# Designing a minibinder for a glyoxalase-like protein

How can a small helical protein satisfy a surface where aromatic rings sit among charges of both signs? The rings invite nonpolar contact, while the charged groups are costly to take out of water unless they find partners. That is the problem posed by this site on a glyoxalase-like domain-containing protein from Thermobispora bispora.

Target sequence: MIEVHTVTFDSHDPYRIARWWSDALGWPMGEGGPEDDEILVERPGGRPHLLFQRVPEGKSVKNRLHLDLRPADRTRDEEVERLIALGATLHEDHRFSDGTGWVVLLDPDGNEFCVCRSDAERAAGPS

Starting binder, 87 residues: GLKEIFRKFIELAKKYDPGFDAEDYKPPFHSLLYQRGPDRNPAVVALFLERLREAGAELQEKLGNPEFTREFEAVLAEAEAVYRAAQ

The two are predicted to dock like this:
């Protein structure tokens, strides 16, 4: 059996972006500081964790991998508002009047990720 | 553009399908839409058009409703115009 140990992000400033994801997910940061080349953001209860690694290159095209996130204790729209206030950028808005759909945000490094309906919202169905 | 056409298709599906959930259509369309300038990329528009045809055919088979088919053909015609313009 094999497990996903980390999802790894490349960054010009891994400490800065790891702090953002730690705040966004509520996951503790691992050991390290701003000058380290690797910073871990640890998922409570076990893997996968997030790992952020320093690289010299920036992003020039959309990622071919992205996270799909579901809020655990908020609505999708509340989570979207929180993440934007925290520093995410609205990239694409695919929400519909019946409450279904998703939102594509960018993290502060420009990585795309989706915010989908919570499990509670999905169970309640379209409005 | 493609984003508008996708939205029109979703609204049409909601009108005719009581079990419709827009998130069922995320996998076929999402990654085509969230890139830069998708309307100007011929490969993206061609694939969008192909997936729109497939999605419409699945809904027509599920619904068996000639009014859905008629309205879907109008949405499809818009996508075909984007395809021609991207060539």
């Amino acid at each position: 059996m094999i497990e996903v140990h980390t999802v790894t992000f490349d960054s010009h400033d891994p400490y800065r972006i790891a702090r953002w994801w730690s705040d966004a997910l509520g996951w503790p940061m691992g050991e390290g500081g701003p000058e380290d080349d690797e910073i871990l953001v640890e998922r409570p209860g076990g893997r996968p964790h997030l790992l952020f690694q320093r690289v010299p290159e920036g992003k020039s095209v959309k990622n071919r991998l992205h996270l799909d996130l579901r809020p655990a204790d908020r609505t999708r729209d509340e989570e979207v508002e929180r993440l934007i206030a925290l520093g995410a950028t609205l990239h694409e808005d695919h929400r519909f009047s019946d409450g279904t759909g998703w939102v594509v945000l960018l993290d502060p490094d420009g990585n795309e990720f989706c915010v989908c309906r919570s499990d509670a919202e999905r169970a309640a169905g379209p409005s | 553009g493609l984003k508008e056409i996708f939205r029109k298709f979703i609204e049409l599906a909601k009108k005719y399908d009581p079990g419709f959930d827009a998130e069922d259509y995320k996998p076929p369309f999402h990654s085509l839409l969230y890139q830069r300038g998708p309307d100007r990329n011929p490969a993206v528009v061609a694939l969008f058009l192909e997936r729109l045809r497939e999605a419409g055919a699945e809904l027509q088979e599920k619904l068996g409703n000639p009014e859905f088919t008629r309205e879907f053909e109008a949405v499809l015609a818009e996508a075909e115009a984007v395809y021609r313009a991207a060539q």

All structures and binding effects described here are predicted by computation, and none is an experimental finding. Each step edits the current lead, the best design so far, and is compared with it.

Step 1. How does the starting design respond to A22G/E23N/S31N? It underperforms badly in silico, with no reliable binding arrangement predicted. In the original binder's loop, Ala22 rests on target Phe96, while Glu23 forms salt bridges with target Arg117 and Arg122 and a hydrogen bond to the Gly101 backbone. Ser31 in helix 2 only grazes the target. Removing a methyl group and a negative charge plausibly loosens the loop's hold.

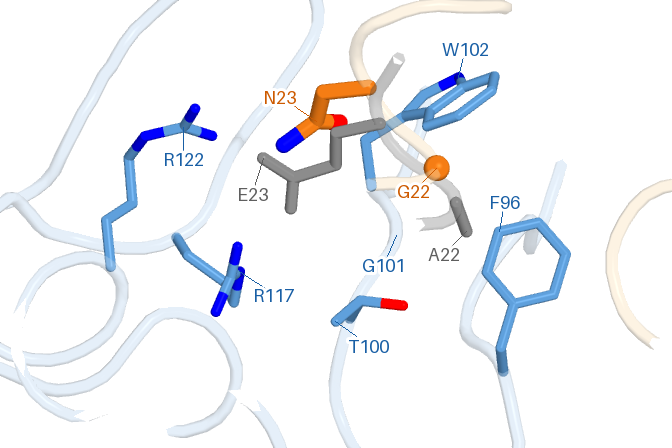
E23N and A22G near target Phe96, Arg117 and Arg122, with old side chains in gray, new ones in orange and target residues in blue. Here and below, any dashes link polar atoms that lie close in one sampled model; the description keeps to bonds found in a majority of the models.

Step 2. What comes of F6S/K14H/E23Y? The variant underperforms by a wide margin in silico and yields no dependable complex. In helix 1 of the current lead, Phe6 lies against target Phe96 and Trp102, and Lys14 pairs with target Asp98 and hydrogen-bonds to Ser97. Serine cannot fill a ring's space, and tyrosine lacks the charge of binder Glu23, so there are several possible causes.

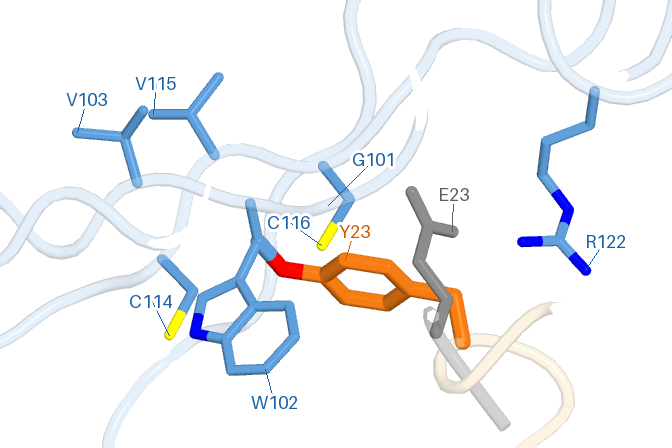
E23Y with target Gly101, Trp102 and Arg122.

Step 3. Where does K14R/A22L/Y34D leave the design? It strongly underperforms in silico, and its placement is uncertain. Tyr34, in binder helix 2, packs against target Lys62, His66 and Glu112 and hydrogen-bonds to His66. Aspartate offers less surface and may be repelled by Glu112. Arginine keeps the charge at binder position 14, though leucine at 22 could crowd target Phe96.

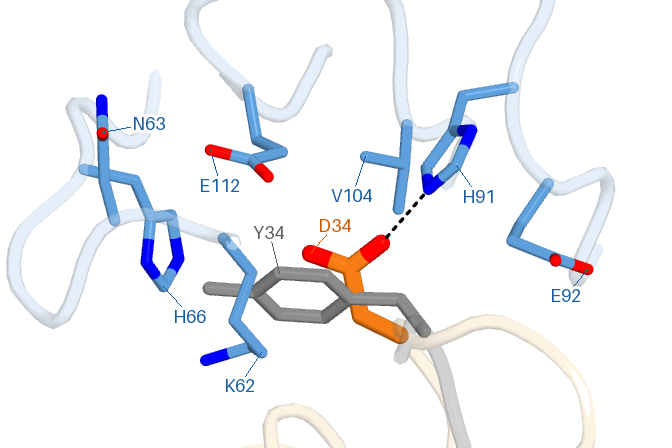
Y34D with target Lys62, His66 and Glu112.

Step 4. How does K26M/Y34S compare? In silico it underperforms heavily, leaving no credible complex. Lys26 in the binder's loop does two jobs: its carbon chain lies on target Trp102 and Cys114, and its charged tip pairs with Asp68. Methionine can imitate only the first. Serine at binder position 34 also gives up most of the side chain, and either loss could matter.

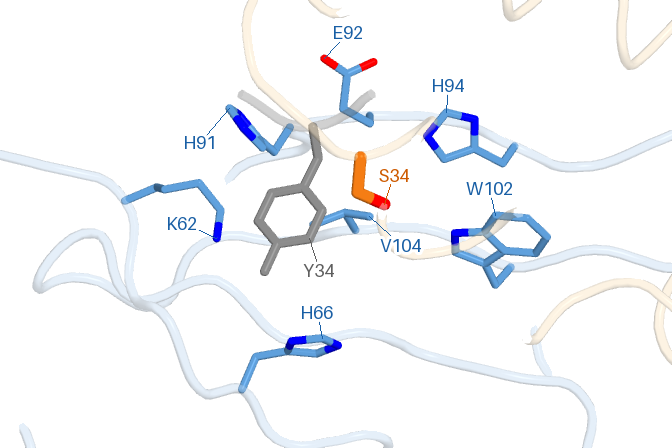
Y34S with target Lys62, His66 and Val104.

Step 5. What is the effect of I10Y/S31E? The pair underperforms sharply in silico, and the binder finds no settled position. Ile10 in helix 1 packs against target Phe96, where a larger, flat tyrosine may fit poorly. Glutamate meanwhile adds charge at binder position 31, close to target Lys62 and His66. The two effects cannot be separated.

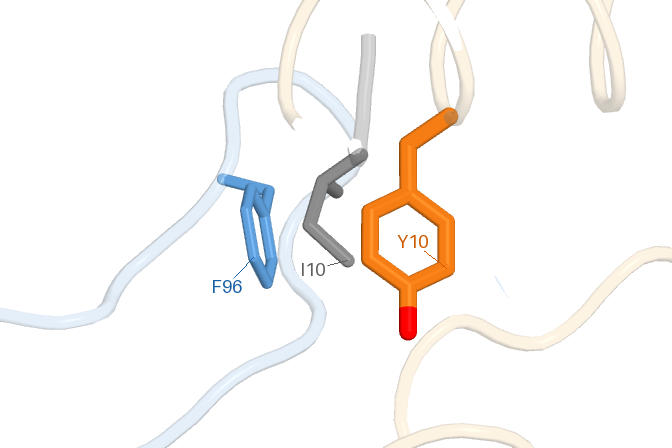
I10Y beside target Phe96.

Step 6. And E11D/K26M/Y34F? This combination greatly underperforms in silico, with no trustworthy arrangement. Binder Glu11, in helix 1, only brushes target Phe96 and Ser97, and aspartate shortens its reach. Phenylalanine keeps the ring at position 34 but lacks the hydroxyl for bonding to target His66. As in step 4, binder Lys26 loses its charge, which makes the pairing with target Asp68 a shared suspect.

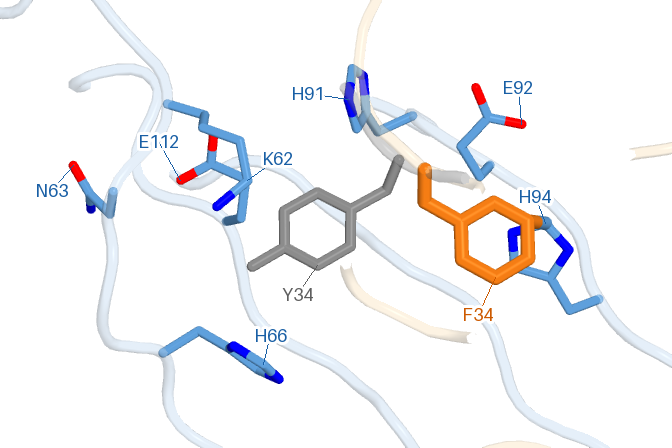
Y34F with target Lys62, His66 and Glu112.

Step 7. What happens with D21G/K26W? The design underperforms severely in silico and cannot be placed reliably. The edits remove two of the binder loop's salt bridges, Asp21 to target Arg117 and Lys26 to target Asp68. Tryptophan supplies nonpolar surface but no positive charge, and glycine may make the loop floppier.

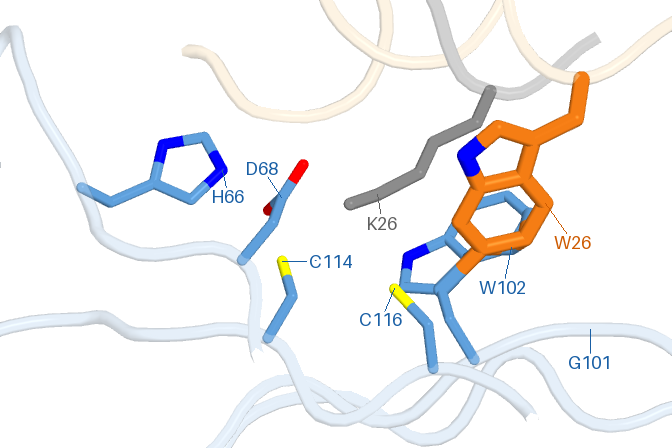
K26W with target Asp68, Trp102 and Cys114.

Step 8. How does K14I/Y34L fare? It outperforms the starting design by a wide margin in silico and becomes the current lead. Binder Ile14 gives up lysine's salt bridge and hydrogen bond but now packs on target Phe96 as well as Asp98. Nearby, binder Glu11 gains contact with Phe96 and hydrogen bonds to the side chain and backbone of target Ser97. Binder Leu34 only skims the target, losing tyrosine's bond to His66, and His30 and Leu33 in helix 2 also lose packing. A better seating of helix 1 may outweigh those losses, but neither edit is tested alone.

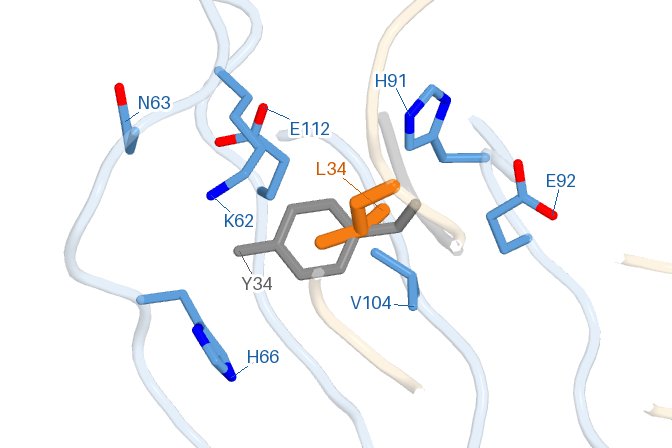
Y34L with target Lys62, His91, Glu92 and Val104.

Step 9. What does F6L/E23Q do to the current lead? Although both edits are conservative, it underperforms badly in silico, with no clear binding position. Leucine replaces the binder ring that lies on target Trp102. Glutamine nearly matches binder Glu23 in shape but cannot form its salt bridges to target Arg117 and Arg122. Ring shape, charge or both appear to count.

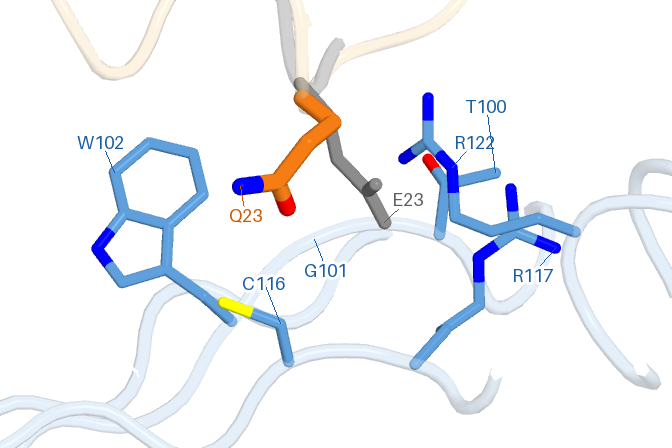
E23Q with target Gly101, Arg117 and Arg122.

Step 10. What follows from I14T/S31E/L33F? The trio falls far behind, underperforming in silico without a convincing complex. Threonine offers target Phe96 less nonpolar surface than binder Ile14 does. In helix 2, Ser31 and Leu33 make only glancing contacts, the latter with target Glu92 and His94, and larger replacements may not fit. Both variants carrying S31E fare poorly, though other edits accompany it each time.

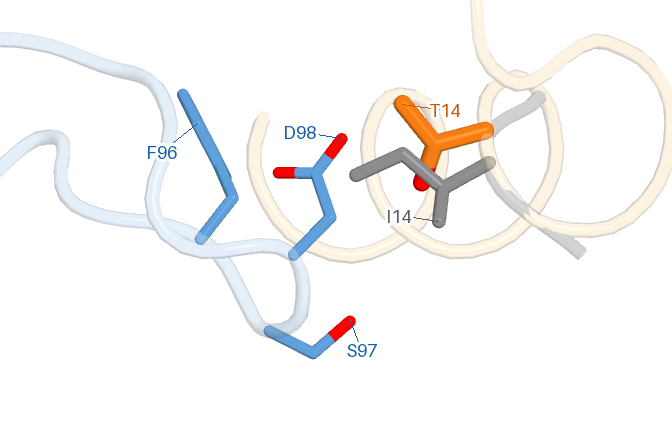
I14T with target Phe96, Ser97 and Asp98, the variant overlaid on the earlier design's pose.

Step 11. How does I10M/E23F turn out? In silico it underperforms greatly, and no arrangement is well supported. Methionine keeps binder position 10 nonpolar against target Phe96 but is more flexible than isoleucine. Phenylalanine at 23 deprives target Arg117 and Arg122 of a carboxylate, the larger chemical change and perhaps the more damaging.

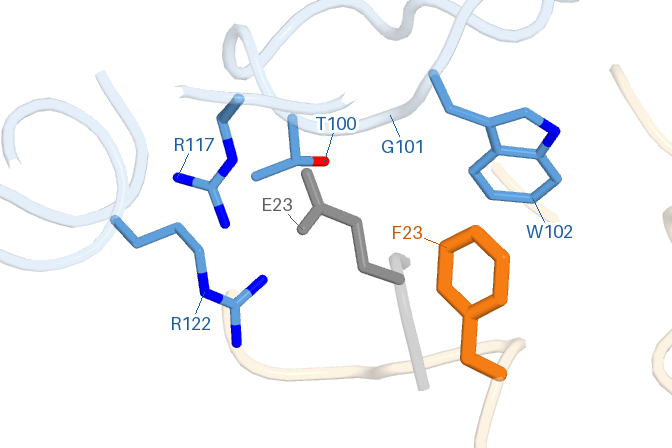
E23F with target Gly101, Arg117 and Arg122, the variant overlaid on the earlier design's pose.

Step 12. What does K3R/R40G bring? The pair outperforms the current lead in silico and is carried forward. Arg3 in helix 1 keeps lysine's packing and salt bridge with target Glu92, while binder loop position 40 has no stable target contact before or after. Elsewhere, binder Leu34 settles against target Lys62 and Glu112, and His30 regains contact with target Cys114, although Lys26 loses a hydrogen bond to target His66. Helix 2 seems better seated, but the contacts do not show which edit is responsible.

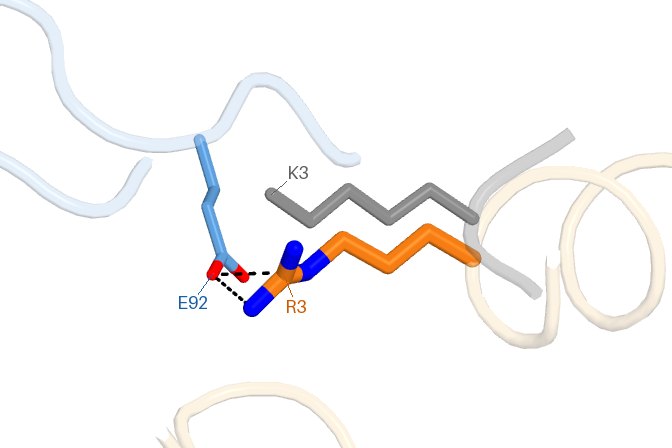
K3R beside target Glu92.

Step 13. What about R3H/I10K? This variant heavily underperforms in silico, with its position on the target unresolved. Histidine is shorter than arginine and mostly neutral, so it is a poor substitute in the salt bridge to target Glu92. Lysine at binder position 10 brings a charge to the nonpolar contact with target Phe96. Either could unsettle helix 1.

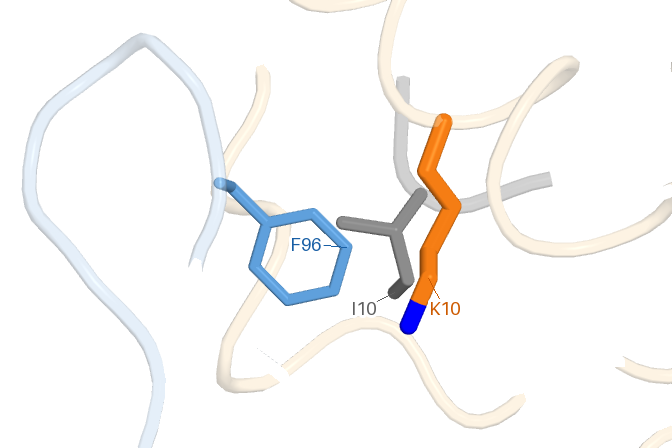
I10K beside target Phe96.

Step 14. How does the design take Y25H/L34R? It underperforms in silico, though less drastically than the previous variant. Binder Arg34 gains a salt bridge to target Glu112 and hydrogen bonds to His66 and the Asn63 backbone, but it also sits near the positive Lys62. Binder Arg36 loses its packing on target Val61. Repulsion and the cost of shedding water may outweigh the new bonds. Binder loop position 25 makes no lasting target contact, although its edit could affect the loop's shape.

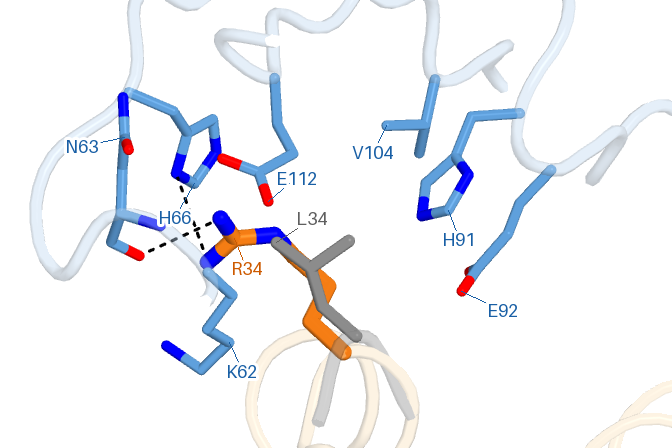
L34R with target Lys62, Asn63, His66 and Glu112.

Step 15. What results from R7F/E11K/H30F? The design underperforms sharply in silico, and no complex can be trusted. In helix 1 of the current lead, Arg7 hydrogen-bonds to the target backbone at Asp93 and Arg95, and Glu11 bonds to target Ser97. In helix 2, His30 bonds to target His66 and Trp102. Phenylalanine side chains cannot make these bonds, and lysine turns an acceptor into a donor, so all three links are probably disrupted.

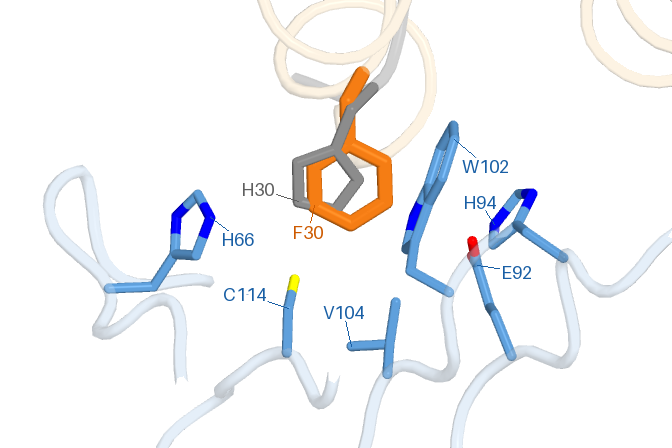
H30F with target His66, Trp102 and Cys114.

Step 16. Where does D21E/R51N/A74E land? It outperforms the current lead in silico and replaces it. Binder Asp21 has only a marginal contact with target Arg117 by this stage, whereas the longer Glu21 forms salt bridges with both Arg117 and Arg122 and packs on Pro126. Binder Ala22 gains a backbone hydrogen bond to target Thr100, and Phe6 regains contact with target Phe96, while Lys26 and Arg36 lose some packing. The extra reach is a plausible cause, though the edits at 51 and 74, in helices 3 and 4 with no steady target contact, may contribute indirectly.

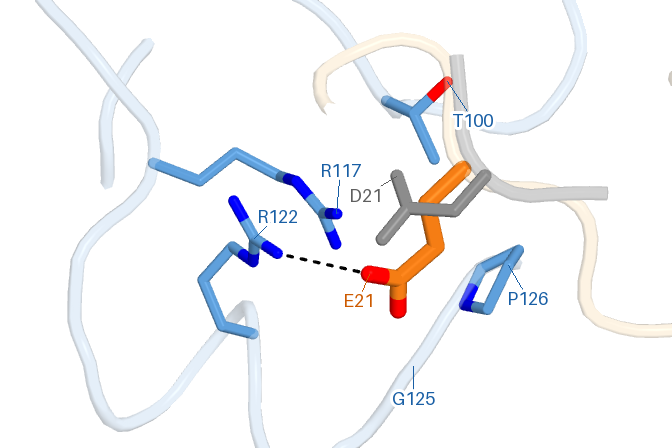
D21E with target Arg117, Arg122 and Pro126.

Step 17. How does R3N/E23Y perform? It strongly underperforms in silico and has no dependable binding position. Asparagine cannot keep the salt bridge from binder position 3 to target Glu92, and tyrosine cannot keep the one from position 23 to target Arg117. Even with binder Glu21 serving the same arginine, the design does not tolerate this pair of edits.

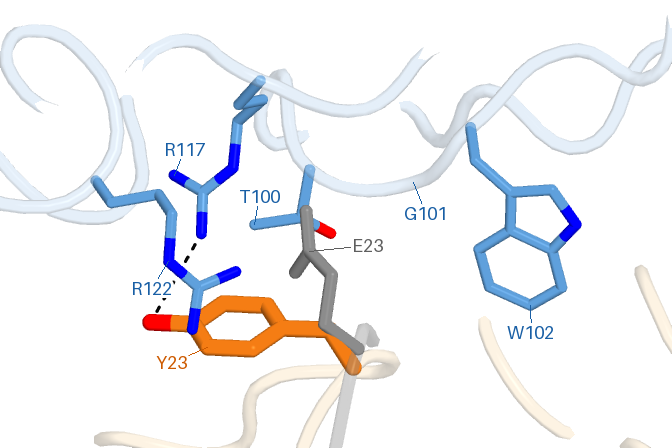
E23Y with target Thr100, Arg117 and Arg122.

Step 18. What is the outcome of I10W/L33I? In silico the pair underperforms by a wide margin, although a complex is still predicted. Binder Trp10 touches target Trp102 as well as Phe96, and Ile33 only grazes target His94. Binder Asp24 gains a salt bridge to target Arg122, and Leu34 reaches target Val104. However, binder Ala22 loses its hydrogen bond and packing with target Thr100, and Glu23 its packing on Arg122. The bulky indole may win its extra contact by displacing the loop.

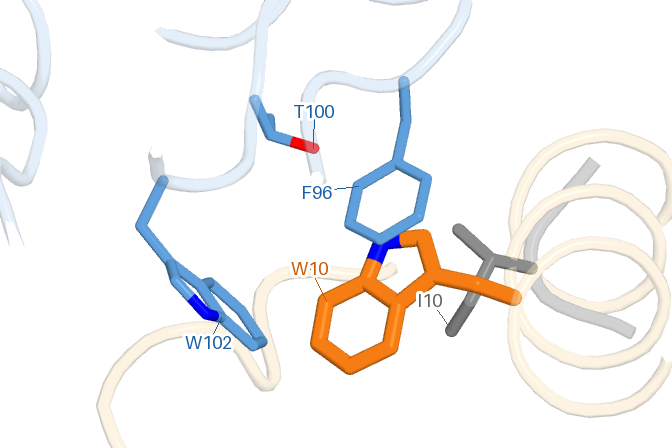
I10W with target Phe96, Thr100 and Trp102.

Step 19. What does E11N/F20Y/L33V yield? The variant underperforms severely in silico, with no well-defined complex. Asparagine is shorter than binder Glu11 and neutral, so it may miss the hydrogen bonds to target Ser97. Binder Phe20, in the loop, and Leu33 hardly meet the target, and their edits could instead disturb the binder's own packing.

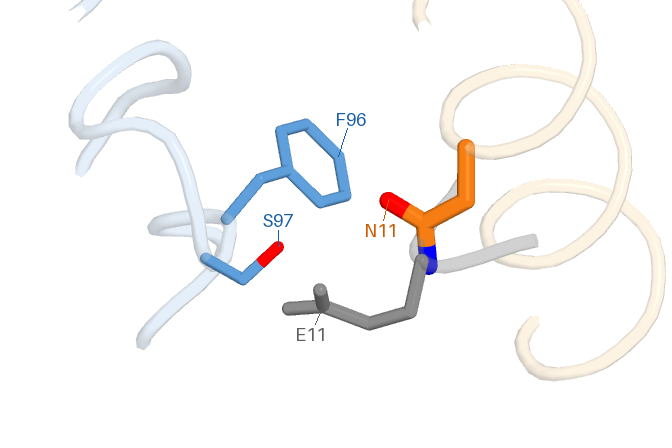
E11N with target Phe96 and Ser97.

The best design overall comes from step 16 and carries K3R/K14I/D21E/Y34L/R40G/R51N/A74E. It far outperforms the starting design in silico, and its interface is predicted with confidence.

Final binder: GLREIFRKFIELAIKYDPGFEAEDYKPPFHSLLLQRGPDGNPAVVALFLENLREAGAELQEKLGNPEFTREFEEVLAEAEAVYRAAQ

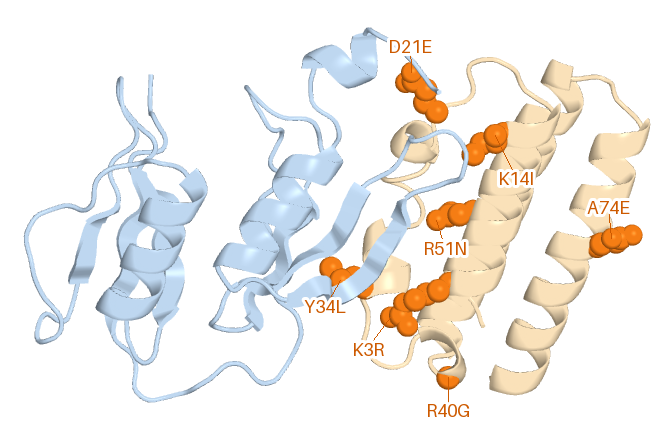
The final complex, with the target in pale blue, the binder in pale orange and side chains that differ from the start as orange spheres.

What does this target want from a binder? Since every step combines edits, preferences at single positions remain inferences. The predictions favor a nonpolar cluster around target Phe96, built from binder Phe6, Ile10, Ile14 and Ala22, with Phe6 also reaching target Trp102. Hydrogen bonds border it, from binder Arg7 to the target backbone, Glu11 to target Ser97, and His30 to target His66 and Trp102.

They also favor long charged side chains opposite the target's charges: binder Arg3 for Glu92, Lys26 for Asp68, and Glu21 and Glu23 for the Arg117 and Arg122 patch. At binder position 34, between the opposite charges of target Lys62 and Glu112, neutral leucine appears in the best designs.

The predictions disfavor removing the charge at binder positions 3, 23 or 26, putting a large ring or a charge at 10, and placing either charge at 34. Extra contacts help only if the rest of the modelled interface accommodates them.